Computed variants of a three-helix minibinder against a Thermococcus output-domain protein

A phenylalanine on a target helix, with a lysine one turn further along, gives this site its character: a greasy aromatic surface with a positive charge beside it. The target is the Nitrosopumilus output domain-containing protein from Thermococcus, and the binder is a 77-residue minibinder. All structures and binding outcomes described here were computed; none was measured.

Target sequence: MSDPRVGSAMVTATAKEILRRLGRPFEATITAYLNSKYDKGIEIIEEDPRKFYSALKELFGEFAAKIFIYNLVAELHLPVKSTEIEDLLQILEEYIGG

Starting binder sequence: MEILKKLLKELEKAEKKLEAKKKNPPKFRKRIKKIFKKHGIKNISDETVDEIIETIIELYRYFREEIIRRIKEEEER

Predicted starting complex, target first:
């Protein structure tokens, strides 16, 4: 179990890495949406991964949002035993706040 | 391996839905504009909307490649 402060920083850094690889329009769109709805940037993911998922889902669809979360969990080398979004989000929450 | 193969099947289903949306561009654009309008972004250009749609399409291609890559890695273990 990693230090929660290290875990939350790793989640944000990894999410930004994935967004950067996807491209400028995608990152800009999600950032603008999060600012408009929550007055936060990408870092909201380390505070509330469910809000981040909700934003992705609304903008890009349920599947795209789930696969983003899956890739995030996988890039963090966390064990994935289910494709259900609830299980994936719980893994992130435990890693951050655990 | 089972998780990755299940995700690939789900991706294939989602890609079929995306292809259907691509066949009706005006409806797809309208949906994107509605989402942004709901959250206060009312003056989004058709060009920007088209860039977002292309980004969604590219996102699916990227994730398909990533899932396939991870399957290949797991087969090599």
């Amino acid at each position: 179990m990693s230090d929660p402060r290290v875990g939350s920083a790793m989640v944000t850094a990894t999410a930004k890495e994935i967004l950067r690889r996807l491209g400028r329009p995608f990152e800009a769109t999600i950032t603008a949406y999060l600012n408009s709805k929550y007055d936060k940037g990408i870092e909201i993911i380390e505070e509330d991964p469910r809000k981040f998922y909700s934003a992705l889902k609304e903008l890009f669809g349920e599947f795209a949002a789930k696969i983003f979360i899956y890739n995030l969990v996988a890039e963090l080398h966390l064990p994935v035993k289910s494709t259900e979004i609830e299980d994936l989000l719980q893994i992130l929450e435990e890693y951050i706040g655990g | 391996m089972e998780i990755l193969k299940k995700l690939l099947k789900e991706l294939e289903k989602a890609e079929k839905k995306l292809e259907a949306k691509k066949k009706n561009p005006p409806k797809f654009r309208k949906r994107i504009k509605k989402i942004f309008k709901k959250h206060g972004i009312k003056n989004i250009s058709d060009e920007t909307v088209d860039e977002i749609i292309e980004t969604i399409i590219e996102l699916y291609r990227y994730f398909r490649e990533e899932i396939i890559r991870r399957i290949k890695e797991e087969e090599e273990r």

The phenylalanine is the target's Phe63 and the lysine is Lys66. In the starting model, binder helix 1 placed Glu10, Leu11 and Ala14 against Phe63, with Glu10 also forming a salt bridge to Lys66. The beginning of that helix lay along target loop residues Lys81 to Thr83. Helix 2 of the binder used Phe36 and His39 around the target's Thr29, Tyr33, Glu58 and Leu59. Helix 3 ran past Leu22, Phe26, Phe60 and Phe63, and near its end Arg70 paired with the target's Glu75. Each variant below was compared with the working design, meaning the best one found up to that point.

Variant 1 put alanine in place of Thr55, on binder helix 3. It ranked better and became the working design. Thr55 had rested on the target's Phe26; Ala55 touched both Leu22 and Phe26. A plausible reason is that alanine, lacking threonine's hydroxyl, suits this greasy patch better. Contacts elsewhere were mixed: binder Phe36 gained Phe60, while the salt bridge from Lys38 to Glu58 was lost.

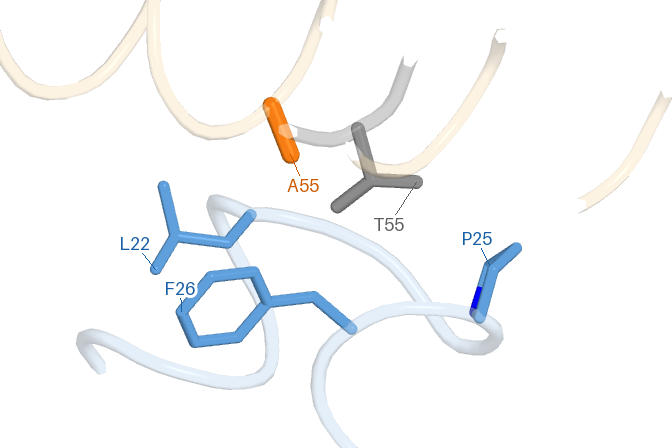
Alanine in place of binder Thr55, with the old side chain in gray, the new one in orange and target residues Leu22, Pro25 and Phe26 in blue. In every panel, a dashed line is a polar contact in that particular model; a bond that most other predictions lack is treated as absent in the text.

Variant 2 combined glycine in place of His39, on helix 2, with leucine in place of Glu74, near the end of helix 3. It was predicted to bind much more weakly, and the working design stayed as it was. His39 had lain against the target's Tyr33, Glu58 and Leu59, whereas Glu74 had no lasting contact. The prediction did not settle on a trustworthy placement for the variant, so the contacts do not show which edit did the harm.

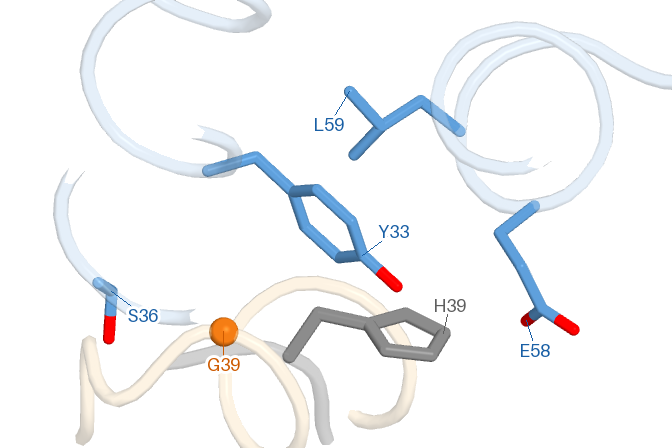
Glycine in place of binder His39, near target residues Tyr33, Ser36, Glu58 and Leu59.

Variant 3 made three edits: phenylalanine in place of Glu10, alanine in place of His39 and phenylalanine in place of Tyr60. The modelled interface deteriorated badly, and the variant was set aside. Glu10 had touched the target's Phe63, and His39 had covered Tyr33, Glu58 and Leu59. Tyr60, on helix 3, had packed against Phe63, Ala64 and Ile67, and its side chain had hydrogen-bonded to the backbone of Ala64. Phenylalanine has no hydroxyl to keep that bond, which may have contributed, but the three effects cannot be separated.

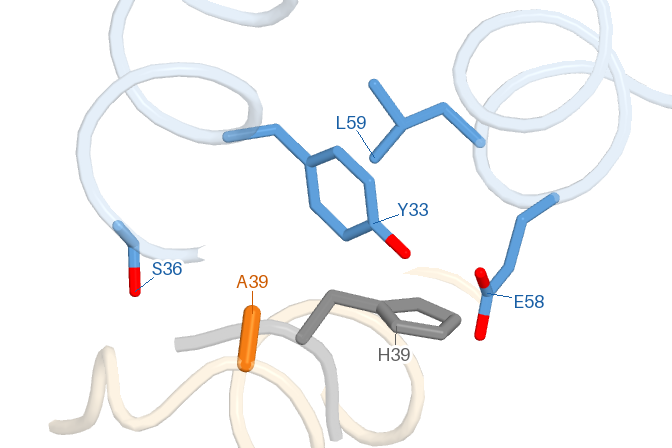
Alanine in place of binder His39, near target residues Tyr33, Ser36, Glu58 and Leu59.

Variant 4 made one edit, proline in place of Tyr60. This was expected to hurt binding severely, and the working design was kept. The tyrosine's contacts with the target's Phe63, Ala64 and Ile67, and its bond to the Ala64 backbone, had no dependable replacement in the model. Proline fits poorly inside a helix, so the likely cost includes damage to helix 3 as well as the loss of the aromatic ring.

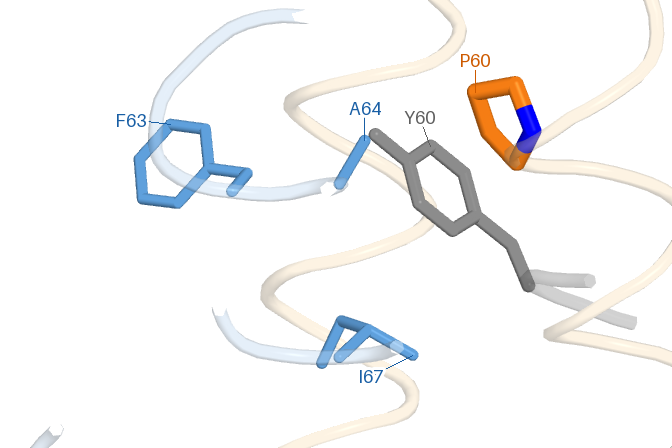
Proline in place of binder Tyr60, near target residues Phe63, Ala64 and Ile67.

Variant 5 paired histidine in place of Glu10 with serine in place of Ala55. It ranked far worse and was not carried forward. Glu10 had been against the target's Phe63, and Ala55 against Leu22 and Phe26. Serine returns a hydroxyl to the greasy patch where alanine had ranked better than threonine, which may be part of the trouble. The histidine was changed at the same time, however, and no reliable bound arrangement was predicted.

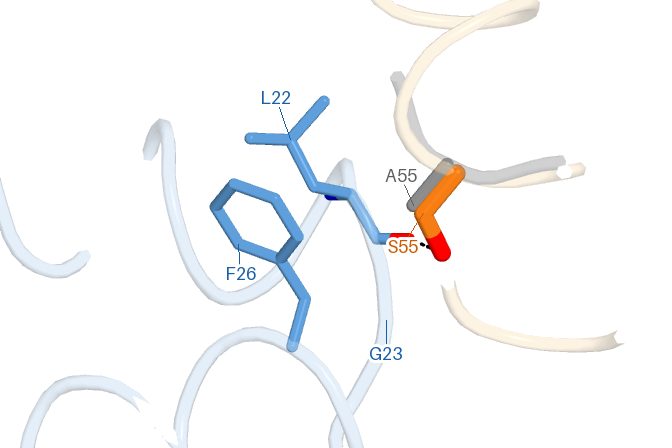
Serine in place of binder Ala55, near target residues Leu22, Gly23 and Phe26.

Variant 6 changed four positions: isoleucine in place of Ala14, serine in place of Phe36, tyrosine in place of Ile41 and tyrosine in place of Leu59. The complex was predicted to be strongly destabilized, so the working design did not change. Ala14 had touched the target's Phe63, Phe36 had covered Thr29, Leu59 and Phe60, and Ile41, in a loop, had met Thr29 and Leu59. The binder's own Leu59 had sat among the target's Leu22, Ile67 and Phe68. Swapping Phe36 for small, polar serine probably gave up greasy contact, though any of the four edits could have mattered.

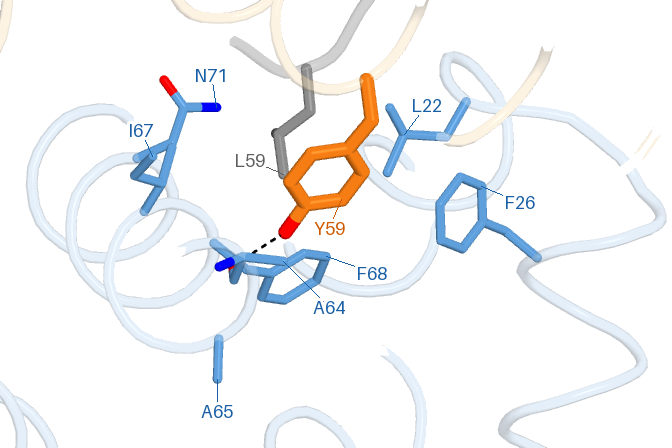
Tyrosine in place of binder Leu59, near target residues Leu22, Phe26, Ala64, Ala65, Ile67, Phe68 and Asn71.

Variant 7 placed tyrosine at Leu11, methionine at Ile44 and serine at Tyr60. It was predicted to bind far more weakly and was dropped. Leu11, on helix 1, had packed against the target's Phe63 and Ile67, while Ile44, in a loop, had only grazed Thr29. Serine is too small to replace the broad contact Tyr60 had made with Phe63, Ala64 and Ile67, a likely but unproven source of the loss, since the other edits came with it.

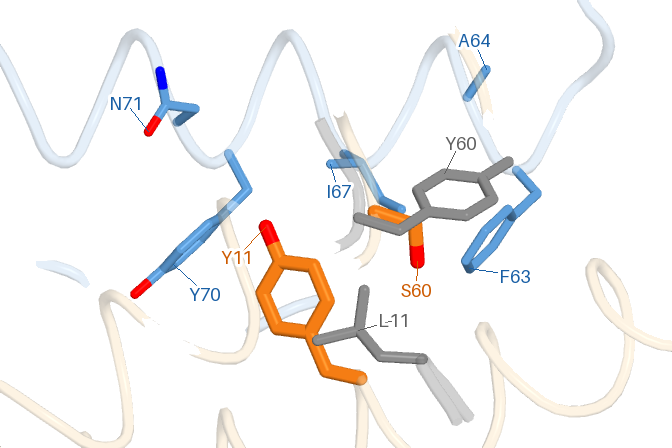
Serine in place of binder Tyr60 and tyrosine in place of binder Leu11, near target residues Phe63, Ala64, Ile67, Tyr70 and Asn71.

Variant 8 tested phenylalanine in place of Glu10 by itself. It ranked worse, though not drastically so, and the working design remained. Glu10 sat against the target's Phe63, where another aromatic ring might seem welcome. The edit also removed a negative charge from the neighborhood of the target's Lys66, which may explain the result. With no firm placement for the new ring, that remains an inference.

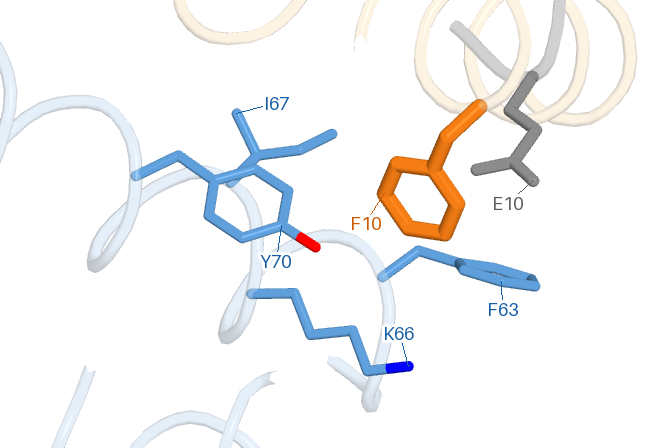
Phenylalanine in place of binder Glu10, near target residues Phe63, Lys66, Ile67 and Tyr70.

Variant 9 introduced phenylalanine in place of Glu58, methionine in place of Leu59 and leucine in place of Glu66, all on helix 3. The modelled interface improved, and this became the working design. Glu58 had made no steady contact; Phe58 lay against the target's Arg21. Met59 kept Leu22, Ile67 and Phe68 and added Ala64. Leu66 only brushed Asn71 and Glu75, but removing the negative charge of Glu66 near the target's Glu75 may have helped. The gain belongs to the three edits together.

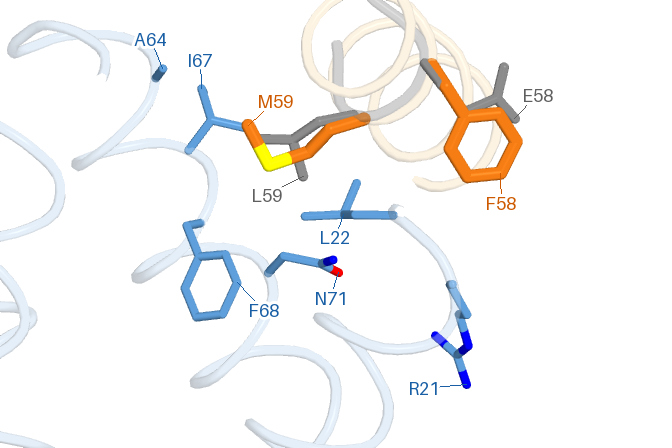
Methionine in place of binder Leu59 and phenylalanine in place of binder Glu58, near target residues Arg21, Leu22, Ala64, Ile67, Phe68 and Asn71.

Variant 10 made four edits: glutamine in place of Lys6, alanine in place of Ile35, glycine in place of His39 and glutamine in place of Arg77. It was predicted to bind more tightly and was carried forward. Gln6 picked up the target's Thr83, and Ala35 packed against Glu58 and Leu59, which Ile35 had scarcely reached. Gly39 gave up the histidine's side-chain contacts but formed a backbone hydrogen bond to Ser36. Residue 77 touched nothing before or after. The binder also shifted on the target, perhaps because helix 2 had become less bulky. The histidine-to-glycine edit had been part of the poor variant 2, so its effect appears to depend on its surroundings.

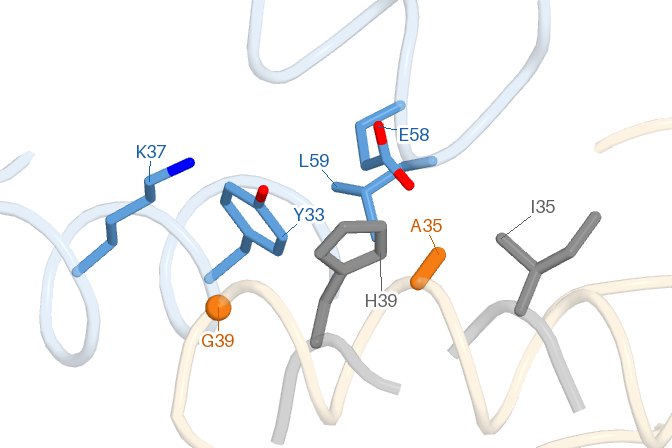
Glycine in place of binder His39 and alanine in place of binder Ile35, near target residues Tyr33, Lys37, Glu58 and Leu59.

Variant 11 put methionine in place of Leu7, leucine in place of Phe58 and isoleucine in place of Leu66. It was expected to hurt binding greatly, and the working design was retained. Met7 kept all of Leu7's partners on the target: Ile67, Tyr70 and Thr83. Leu58, smaller than phenylalanine, lost contact with Leu22, and Ile66 held Asn71 only loosely. Those losses point in the right direction but look modest beside so large a drop, and no single edit can be blamed.

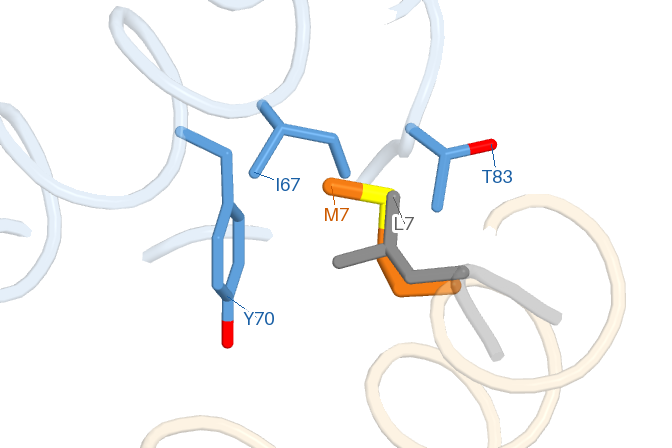
Methionine in place of binder Leu7, near target residues Ile67, Tyr70 and Thr83.

Variant 12 again tried phenylalanine in place of Glu10, now in the changed surroundings. This time it ranked far worse, and nothing was carried forward. Glu10 was packing against the target's Phe63 and forming a salt bridge with Lys66. An uncharged ring cannot form that salt bridge, which is the simplest explanation, although the new side chain had no well-defined modelled position.

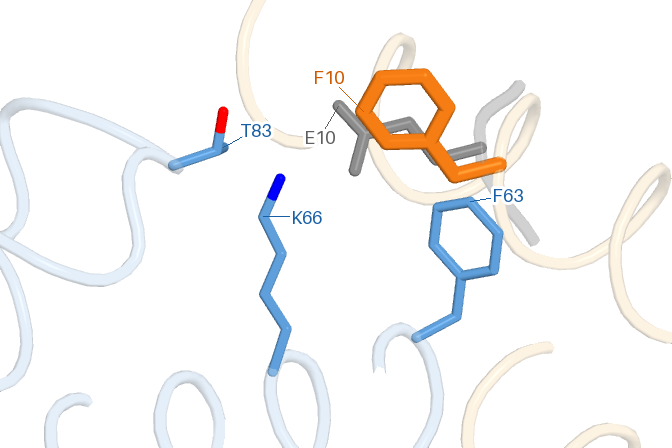
Phenylalanine in place of binder Glu10, near target residues Phe63, Lys66 and Thr83.

Variant 13 placed lysine at Glu2 and leucine at Lys21, both on helix 1. It ranked better and became the working design. Neither position had a steady contact with the target before or after the edits. The interface contacts therefore do not explain the gain, and the two edits were not tested apart.

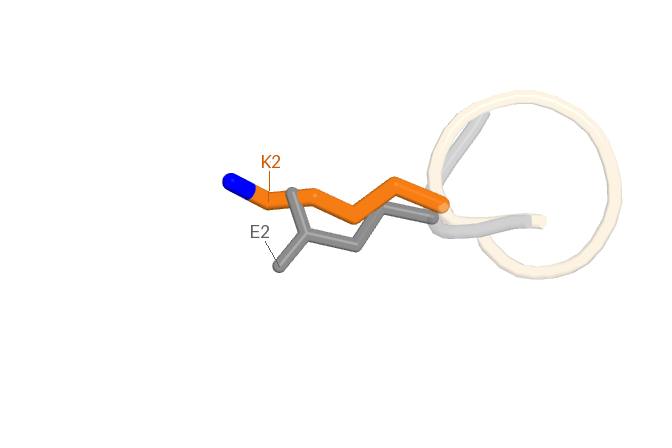
Lysine in place of binder Glu2, with no target residue close enough to be drawn.

Variant 14 set phenylalanine in place of Glu10 in this newer background. The complex was predicted to be strongly destabilized, and the working design stood. Here the new ring did have a modelled position, against the target's Phe63, Lys66, Tyr70 and Thr83. Glu10, however, had combined packing on Phe63 with a salt bridge to Lys66 and a hydrogen bond to Thr83. Losing its charge and polarity probably outweighed the added ring contact. Leu7 also lost Ile67, Leu11 lost Phe63, and Arg70 lost its salt bridge to Glu75.

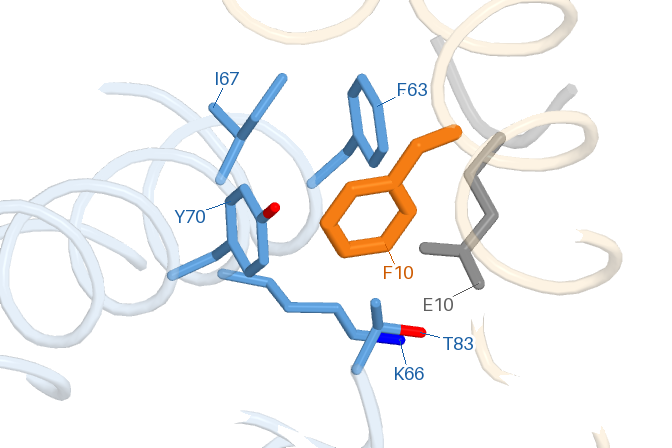
Phenylalanine in place of binder Glu10, near target residues Phe63, Lys66, Ile67, Tyr70 and Thr83.

Variant 15 combined leucine in place of Ile3, glutamate in place of Leu4, valine in place of Ala35 and glutamate in place of Gly39. The modelled interface deteriorated sharply, and the variant was not adopted. Leu3 kept the target's Lys81, Ser82 and Thr83 but exchanged Tyr70 for Val80. Glu4 gained a hydrogen bond to Tyr70. Val35 exchanged Leu59 for Tyr33, and Glu39 packed on Tyr33 and Lys37 while keeping the backbone bond to Ser36. Added bulk at positions 35 and 39 may have disturbed the fit of helix 2, but the edits were not separated.

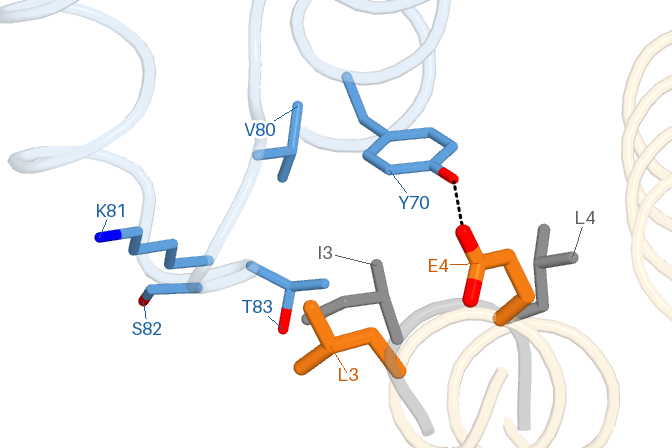
Leucine in place of binder Ile3 and glutamate in place of binder Leu4, near target residues Tyr70, Val80, Lys81, Ser82 and Thr83.

Variant 16 joined phenylalanine in place of Glu10 with lysine in place of Glu65. It was predicted to bind much more weakly, leaving the working design unchanged. Phe10 touched the target's Phe63, Lys66, Ile67, Tyr70 and Thr83, yet the salt bridge to Lys66 was gone, again a probable cost. Residue 65 met nothing on the target in either form. Nearby, Leu7 lost Ile67 and Thr83.

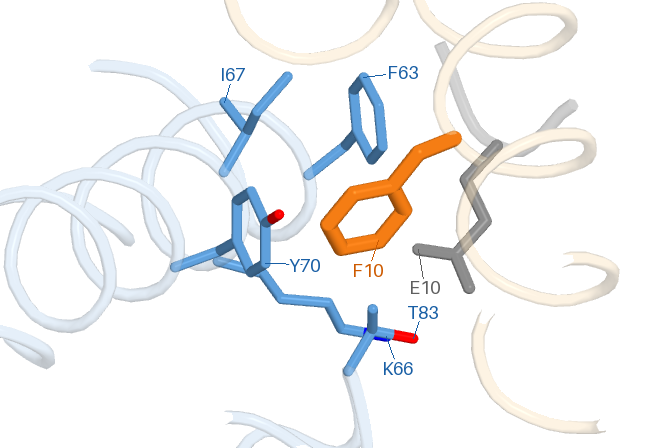
Phenylalanine in place of binder Glu10, near target residues Phe63, Lys66, Ile67, Tyr70 and Thr83.

The best design overall was therefore variant 13, which ranked far better than the starting design.

Final binder sequence: MKILKQLLKELEKAEKKLEALKKNPPKFRKRIKKAFKKGGIKNISDETVDEIIEAIIFMYRYFRELIIRRIKEEEEQ

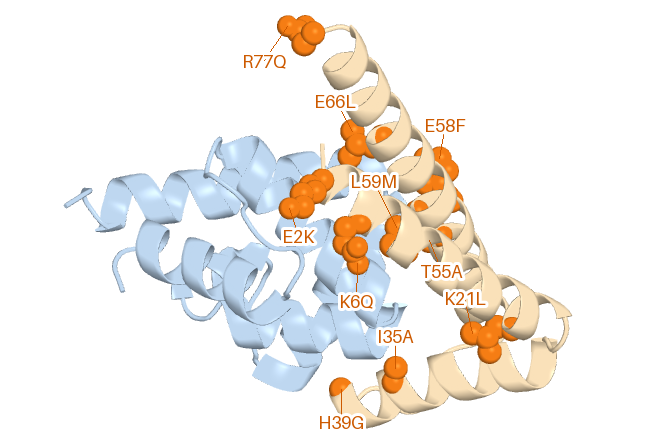
The whole final complex, with the target in pale blue, the binder in pale orange and the side chains that differ from the start shown as orange spheres.

The predictions favor a binder that meets the target's Phe63 and Lys66 with both greasy contact and a negative charge. Position 10 shows this most clearly: glutamate was preferred, and phenylalanine ranked worse every time it was tried alone, even when it touched more residues. On the same helix, the model keeps greasy residues at positions 3 and 7 beside the target's Tyr70 and loop, and at position 11 against Phe63.

On helix 3, position 55 favors small, nonpolar alanine against Leu22 and Phe26; threonine ranked lower, and serine did poorly alongside another edit. Position 60 favors tyrosine. Proline there was harmful by itself, while phenylalanine and serine appeared only in poor combinations. Phenylalanine at 58 and methionine at 59 belong to a favored group, so their separate contributions remain unknown.

On helix 2, the best design has phenylalanine at 36, alanine at 35 and glycine at 39. The last two arrived together, and glycine had also appeared in a poor pair, so the preference for small residues there is tentative. The edits at positions 2 and 21 are a reminder that a predicted gain need not come from a visible contact. For this site, the predictions advise against giving up the charge at position 10, breaking helix 3 with proline, or judging an edit by its number of contacts alone.